A binder for this site has to solve two chemical problems at once. The target, a SigE family RNA polymerase sigma factor, offers a mostly helical surface where aromatic and aliphatic side chains lie among arginines, a lysine and several acids. A partner must cover the greasy patches while leaving the neighboring charges either paired or open to water.

The target sequence is: MREQPDYVAYVRERSPRLLRTAYLLCRDWALAEDLLQATLVKAWRAWRRIEADPDPYVYRILVNTHASWTRRRWRGERPTERPADGPDPADGIGAAEDKAVLWDALGRLPHRQRATVVLRFFEDLSEPQVAAALGCSVGTVKSQTSKALAKLRVDPSVLASASREGE

The starting design, a 76-residue minibinder, is: MAEEIFEILKKLKEEGKYEKAKKIFEKAEKDPDSDFRSAMKVLEFLFYQDEEDLRRGVELLDDESLEKFLKILKEN

Structure prediction before any mutation:
Amino acid sequence: MREQPDYVAYVRERSPRLLRTAYLLCRDWALAEDLLQATLVKAWRAWRRIEADPDPYVYRILVNTHASWTRRRWRGERPTERPADGPDPADGIGAAEDKAVLWDALGRLPHRQRATVVLRFFEDLSEPQVAAALGCSVGTVKSQTSKALAKLRVDPSVLASASREGE
Amino acid sequence: MAEEIFEILKKLKEEGKYEKAKKIFEKAEKDPDSDFRSAMKVLEFLFYQDEEDLRRGVELLDDESLEKFLKILKEN
């Protein structure tokens, strides 16, 4: 008999990681908690259809639900406000500036591209896994990744490299 | 353990020790456990956010992750 994954066990084990993913998409803890709850309700309704690893299915629900909320909320309305307080310039300028720039750039990505970056680089999913989660081809994942990295102006390797000026 | 970790990170940030924090997170992000690495990447981003966001990120860590990260913090 093929064993179906246990929903309650899955939720208990995976919710912290899913909540962190939701936070990177929403950039707000309260919205991220709401997104996770909505995602888990939808996953519950579809649970009988999941025959193997639930992760790609659940990530797909998470990303699609967020996209739907953002489309409704951003229909020609107000810009998102947030505290203007970035790191103080005197606070170890190099490292703090790099992370603040990356954070702002992540927020400006189109939703599909933001989801692609989050799943590829924060969740370490392979391109086929991201394709399954987003419901698209691997070629689309590659294209979206390339476009996102170009917009971020940050090669992942640059985060680890020494200052170019100090060569 | 969560409160202790949060206070250590808060102190690093208040004292402007961003390069030390970067090295701590780099070490944590090399751990063989994928779940721990993912959590540390997010916690590093939260380090640069407001205090409540950081606290929430630390509180989301499970006990094993708290023990592991606290050990790394105390080694540095």

All structures and effects described here are computed, with each model scored at its binding interface, and none is measured. Each round makes one substitution in the reference, meaning the best design so far, and compares the two.

Round 1: what happens when the binder's Arg56 goes to Leu? This arginine, in helix 4, lies against the target's Trp29 and forms a salt bridge with its Glu33.

Prediction: The variant is far inferior by the score, and no reliable bound arrangement emerges. Leucine could in principle rest on a tryptophan, but it is shorter and cannot pair with glutamate, so the loss of reach and charge probably matters. Arg56 stays.

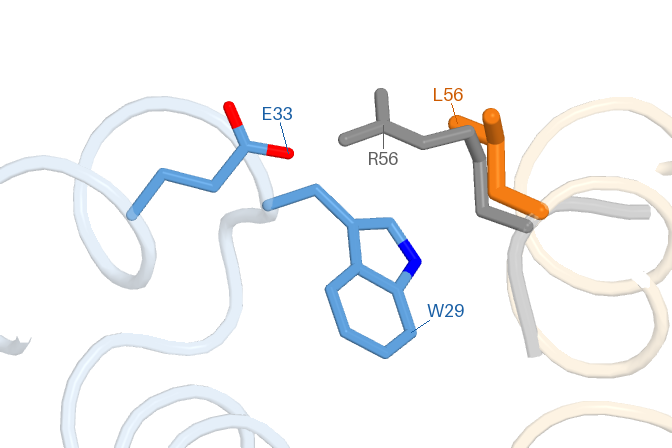
Arg56 to Leu, laid onto the reference's pose near target Trp29 and Glu33, with the old side chain gray, the new one orange and target residues blue. These views use one predicted model apiece and draw its polar contacts as dashes; the discussion ignores those that don't recur across predictions.

Round 2: how does Asp35 to Glu fare? From binder helix 3, the aspartate makes salt bridges with the target's Arg14 and Arg17.

Prediction: The substitution is computed to be neutral. Glutamate keeps both bridges and also leans on Arg17, while the binder's Ala39 loses touch with target Arg20. Either length of acid seems to serve, and the reference keeps Asp35.

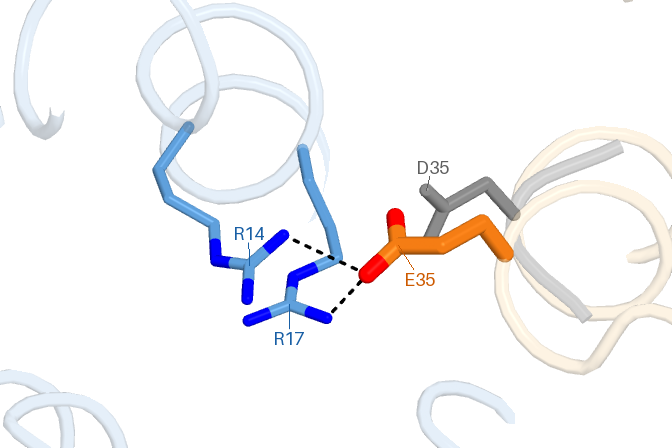
Asp35 to Glu, beside the target's Arg14 and Arg17.

Round 3: what about Tyr18 to Lys in binder helix 2? The tyrosine has no consistent contact with the target at this stage.

Prediction: The change is predicted to be harmless, though no improvement. Lysine finds no steady partner either, which may explain the indifference. Elsewhere, binder Ser38 picks up a hydrogen bond to target Glu123. Tyr18 is retained.

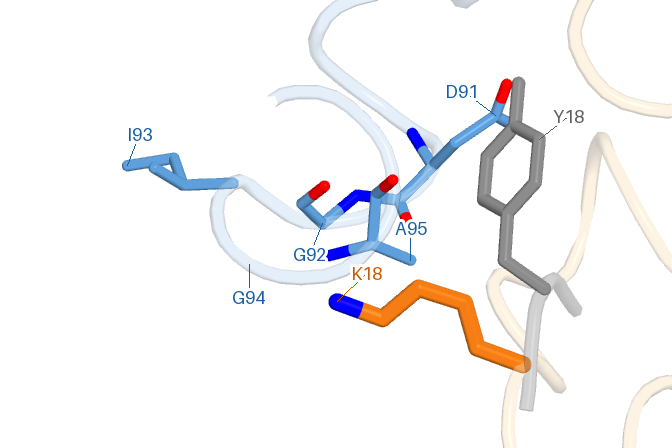
Tyr18 to Lys, with the target stretch from Asp91 to Ala95.

Round 4: what is the effect of Tyr48 to Glu? This tyrosine in binder helix 3 rests on the target's Ala96 and Lys99.

Prediction: The variant is predicted to bind worse. Glutamate makes no lasting contact, even with a lysine nearby. Binder Glu44 also stops packing against Lys99, although Phe45 gains contact there and Ser38 engages target Glu123. A broad ring probably covers the alanine and the lysine's hydrocarbon stem as a carboxylate cannot. Tyr48 remains.

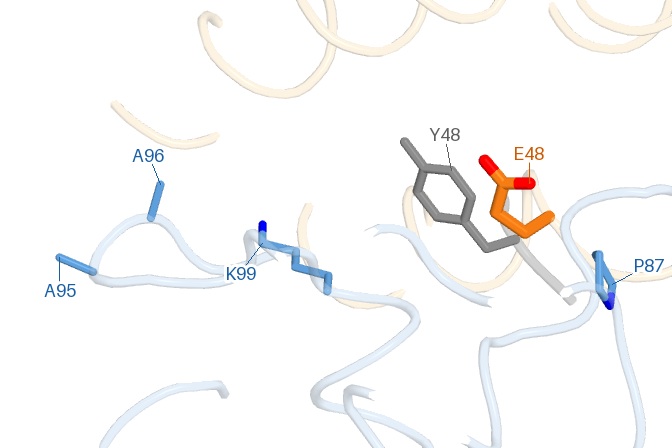
Tyr48 to Glu, near the target's Pro87, Ala95, Ala96 and Lys99.

Round 5: what follows from Ser38 to Phe? The serine, in binder helix 3, hydrogen-bonds to the backbone of target Phe122.

Prediction: This design is superior by the score and becomes the reference. The new ring contacts the target's Arg17, Arg20, Thr21, Leu24, Phe122 and Glu123. The backbone of binder Ser34 gains a hydrogen bond to Arg17, while binder Asp53 loses one to target Trp29. Serine apparently left a hollow unfilled, and burying its walls, including the stems of charged side chains, seems worth more than the lost hydrogen bonds.

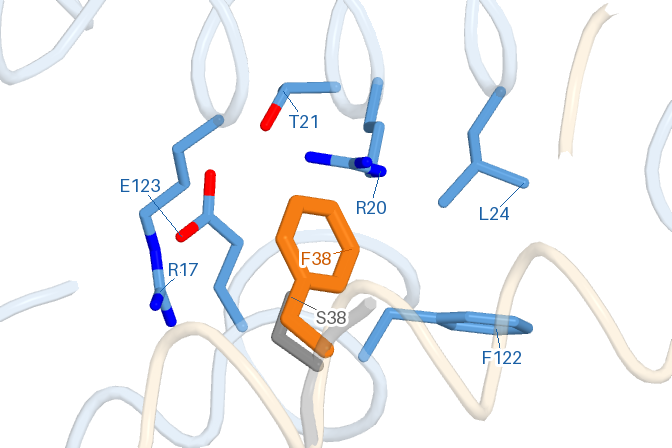
Ser38 to Phe, among the target's Arg17, Arg20, Thr21, Leu24, Phe122 and Glu123.

Round 6: one helical turn along, what does Val42 to Ala do? The binder's valine sits against target Arg20 and Leu24.

Prediction: It is predicted to be very harmful, leaving the binder without a dependable placement. Alanine lacks both of valine's branches, so it likely leaves a gap in the middle of the interface. The reference keeps valine.

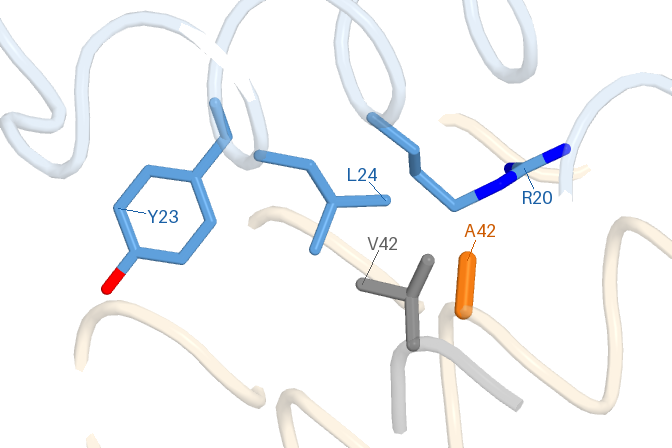
Val42 to Ala, facing the target's Arg20, Tyr23 and Leu24.

Round 7: how does the binder respond to Glu29 to Ile? This helix 2 glutamate only grazes the target's Ser161 and Ala162.

Prediction: The variant is predicted to bind better, and Ile29 joins Phe38 in the reference. Isoleucine merely brushes Ser161, so its own contacts do not explain the gain. Farther off, binder Phe45 moves from target Leu102 and Phe122 to Tyr23 and Leu24, which suggests an indirect effect.

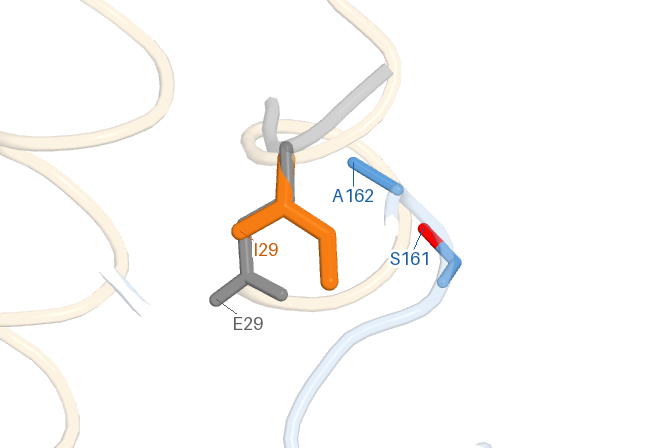
Binder Glu29 to Ile, near the target's Ser161 and Ala162.

Round 8: what comes of Asp53 to Ile in binder helix 4? In the current reference, the aspartate lies against target Trp29 and hydrogen-bonds to it through a backbone contact.

Prediction: The substitution is computed to be strongly unfavorable. The binder shifts, and isoleucine makes only glancing contact with Tyr23 and Trp29. Binder Phe45 leaves target Tyr23 and regains Leu102 and Phe122, while binder Gln49 settles on target Trp103. A bulky, branched residue may disturb how helix 4 sits on Trp29, even though it is hydrophobic. Asp53 is kept.

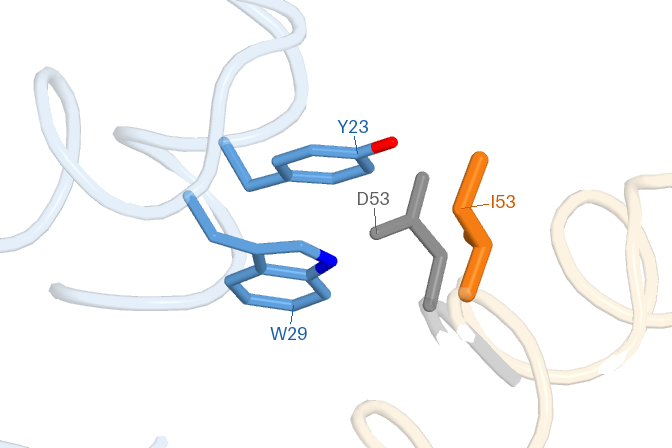
Asp53 to Ile, next to the target's Tyr23 and Trp29.

Round 9: where does Leu61 to Glu lead? The leucine lies in a binder loop just after helix 4 and scarcely reaches target Arg20.

Prediction: This variant is predicted to bind much worse, with no trustworthy model of the complex. So light a contact does not account for so large a loss. The leucine may instead support the binder's own fold, and it stays.

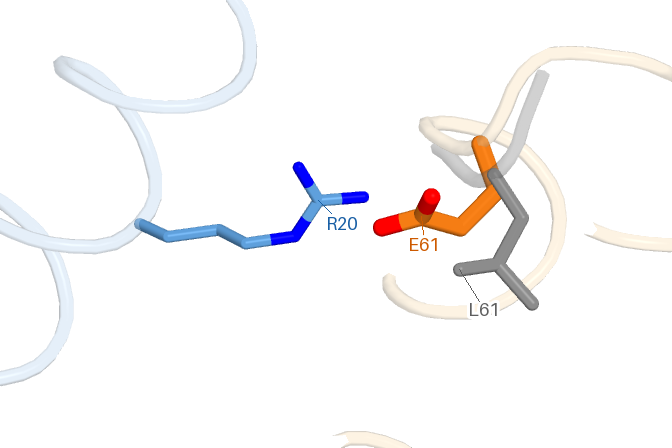
Leu61 to Glu, laid onto the reference's pose near target Arg20.

Round 10: what happens with Val42 to Thr? The binder's valine still meets target Arg20 and Leu24.

Prediction: The change is computed to be favorable, and Thr42 enters the reference. Threonine keeps the Arg20 contact but loses Leu24, and the backbone hydrogen bond from binder Ser34 to target Arg17 also goes. These contacts do not explain the improvement. Taken with the alanine result, it suggests that the position needs a branched side chain of about valine's size, with a hydroxyl perhaps suiting the polar surroundings of the arginine.

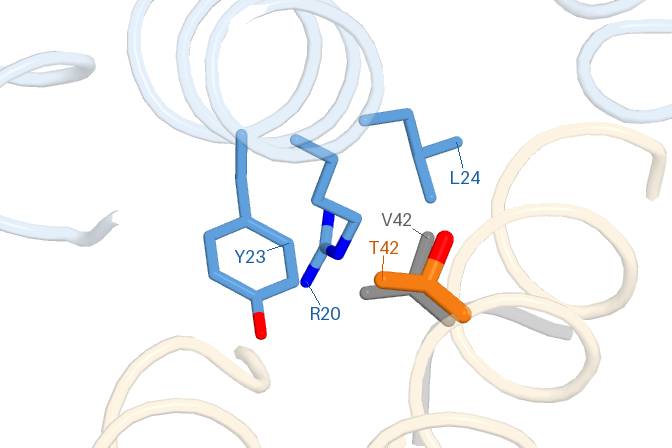
Val42 to Thr, facing the target's Arg20, Tyr23 and Leu24.

Round 11: how does Ala39 to Ser turn out? This alanine in binder helix 3 also rests on target Arg20.

Prediction: The design is far inferior by the score and finds no convincing docked position. The spot may be too snug for an added hydroxyl, or serine may weaken the helix. Ala39 is retained.

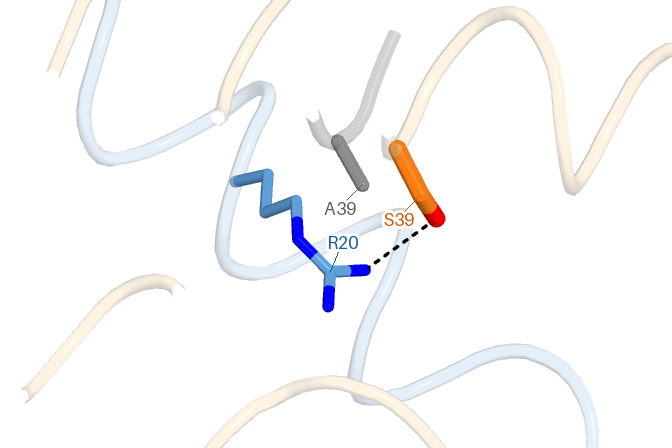
Ala39 to Ser, beside the target's Arg20.

Round 12: what does Gln49 to His bring? The glutamine, in the loop after binder helix 3, now makes only faint contact with target Tyr23 and Trp103.

Prediction: It is predicted to be harmful. Histidine both packs against Trp103 and hydrogen-bonds to it, so the visible contacts give no reason for the decline. Added contacts do not guarantee a better design, and Gln49 stays.

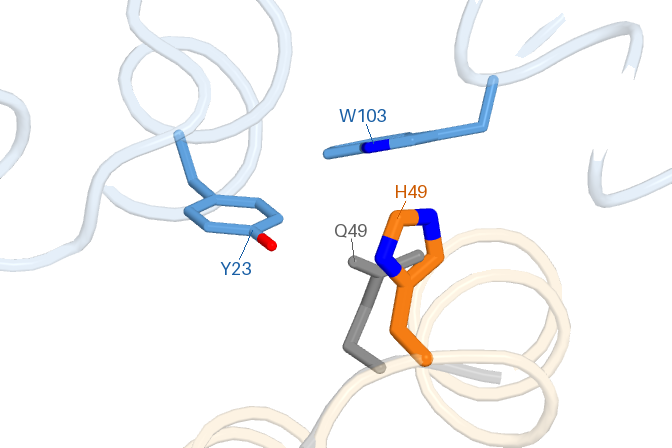
Gln49 to His, near the target's Tyr23 and Trp103.

Round 13: what is the result of Asp35 to Lys? The binder's aspartate currently forms a salt bridge with target Arg17.

Prediction: The variant is predicted to bind far worse, and its position on the target is uncertain. Lysine removes the bridge and brings a positive charge toward Arg14 and Arg17. Since glutamate was tolerated, the sign of the charge appears to matter more than length. Asp35 remains.

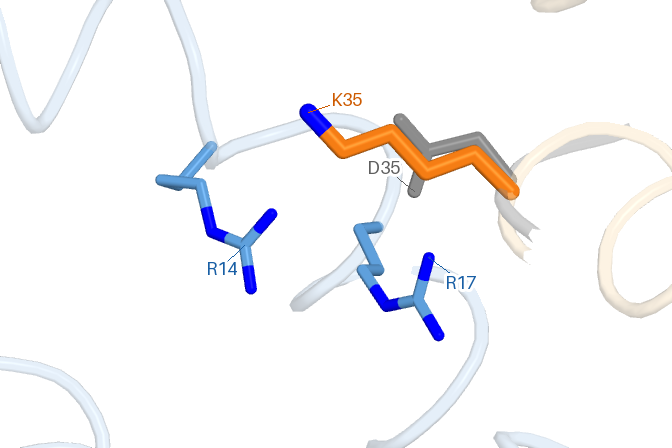
Asp35 to Lys, laid onto the reference's pose near target Arg14 and Arg17.

Round 14: how about Leu61 to Ala? The binder's leucine still has only a marginal contact with target Arg20.

Prediction: This is computed to be highly unfavorable, with no well-defined complex. Alanine adds no charge, so charge alone is unlikely to explain the glutamate result. Both substitutions remove hydrophobic bulk that may hold this part of the binder in shape. Leu61 is kept.

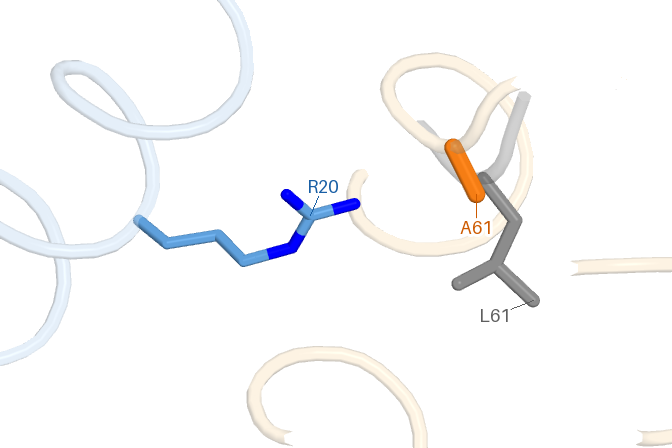
Leu61 to Ala, laid onto the reference's pose near target Arg20.

Round 15: what does Leu60 to Arg do? This leucine in binder helix 4 nestles among the target's Pro16, Leu19, Arg20 and Trp29, and the position makes a backbone hydrogen bond with Arg20.

Prediction: The substitution is predicted to be severely harmful, and no credible binding mode is found. Arginine would push a long, charged side chain into a largely nonpolar pocket beside another arginine, which is the likely cause. Leu60 stays.

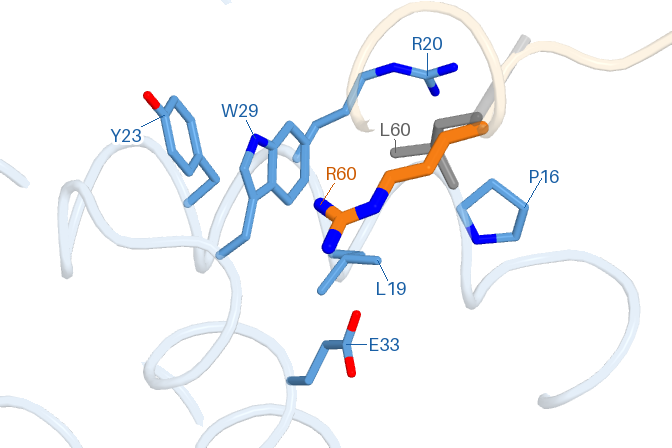
Leu60 to Arg, laid onto the reference's pose among target Pro16, Leu19, Arg20, Tyr23, Trp29 and Glu33.

The best design overall comes from round 10 and carries Glu29 to Ile, Ser38 to Phe and Val42 to Thr. It is predicted to bind far better than the starting design, and its interface is modelled with confidence.

Its sequence is: MAEEIFEILKKLKEEGKYEKAKKIFEKAIKDPDSDFRFAMKTLEFLFYQDEEDLRRGVELLDDESLEKFLKILKEN

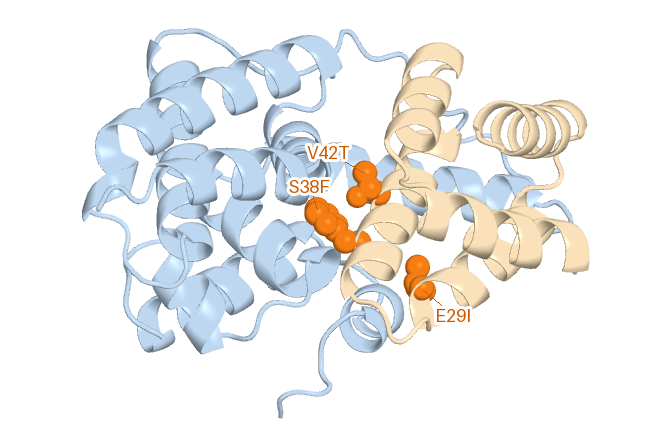
The whole final complex, with the target pale blue, the binder pale orange and the side chains that differ from the start as orange spheres.

For this target, the predictions favor well-fitted packing along binder helices 3 and 4. They prefer an aromatic ring at position 38, between the target's Arg20, Leu24 and Phe122, with alanine at 39 and a compact, branched threonine at 42 against Arg20. Leu60 fills the pocket by target Leu19 and Trp29, and Tyr48 covers target Ala96 and Lys99. Binder Phe45 on target Trp103 and Phe122, and Leu46 on Tyr23 and Trp29, complete the modelled core, though neither was varied.

Around that core, the predictions favor complementary charges: an acid at binder position 35 for target Arg17, and arginine at 56 for target Glu33 and Trp29, with Asp53 also against that tryptophan. The untested bridges from binder Arg37 and Lys41 to target Asp124, and from binder Glu44 to target Lys99, follow the same pattern. Ile29, Gln49 and Leu61 are preferred in the binder for reasons their contacts leave unclear. The computed results argue against a positive charge at 35 or 60, an acid at 48, serine at 39, isoleucine at 53, leucine at 56, and trimming 42 or 61 down to alanine.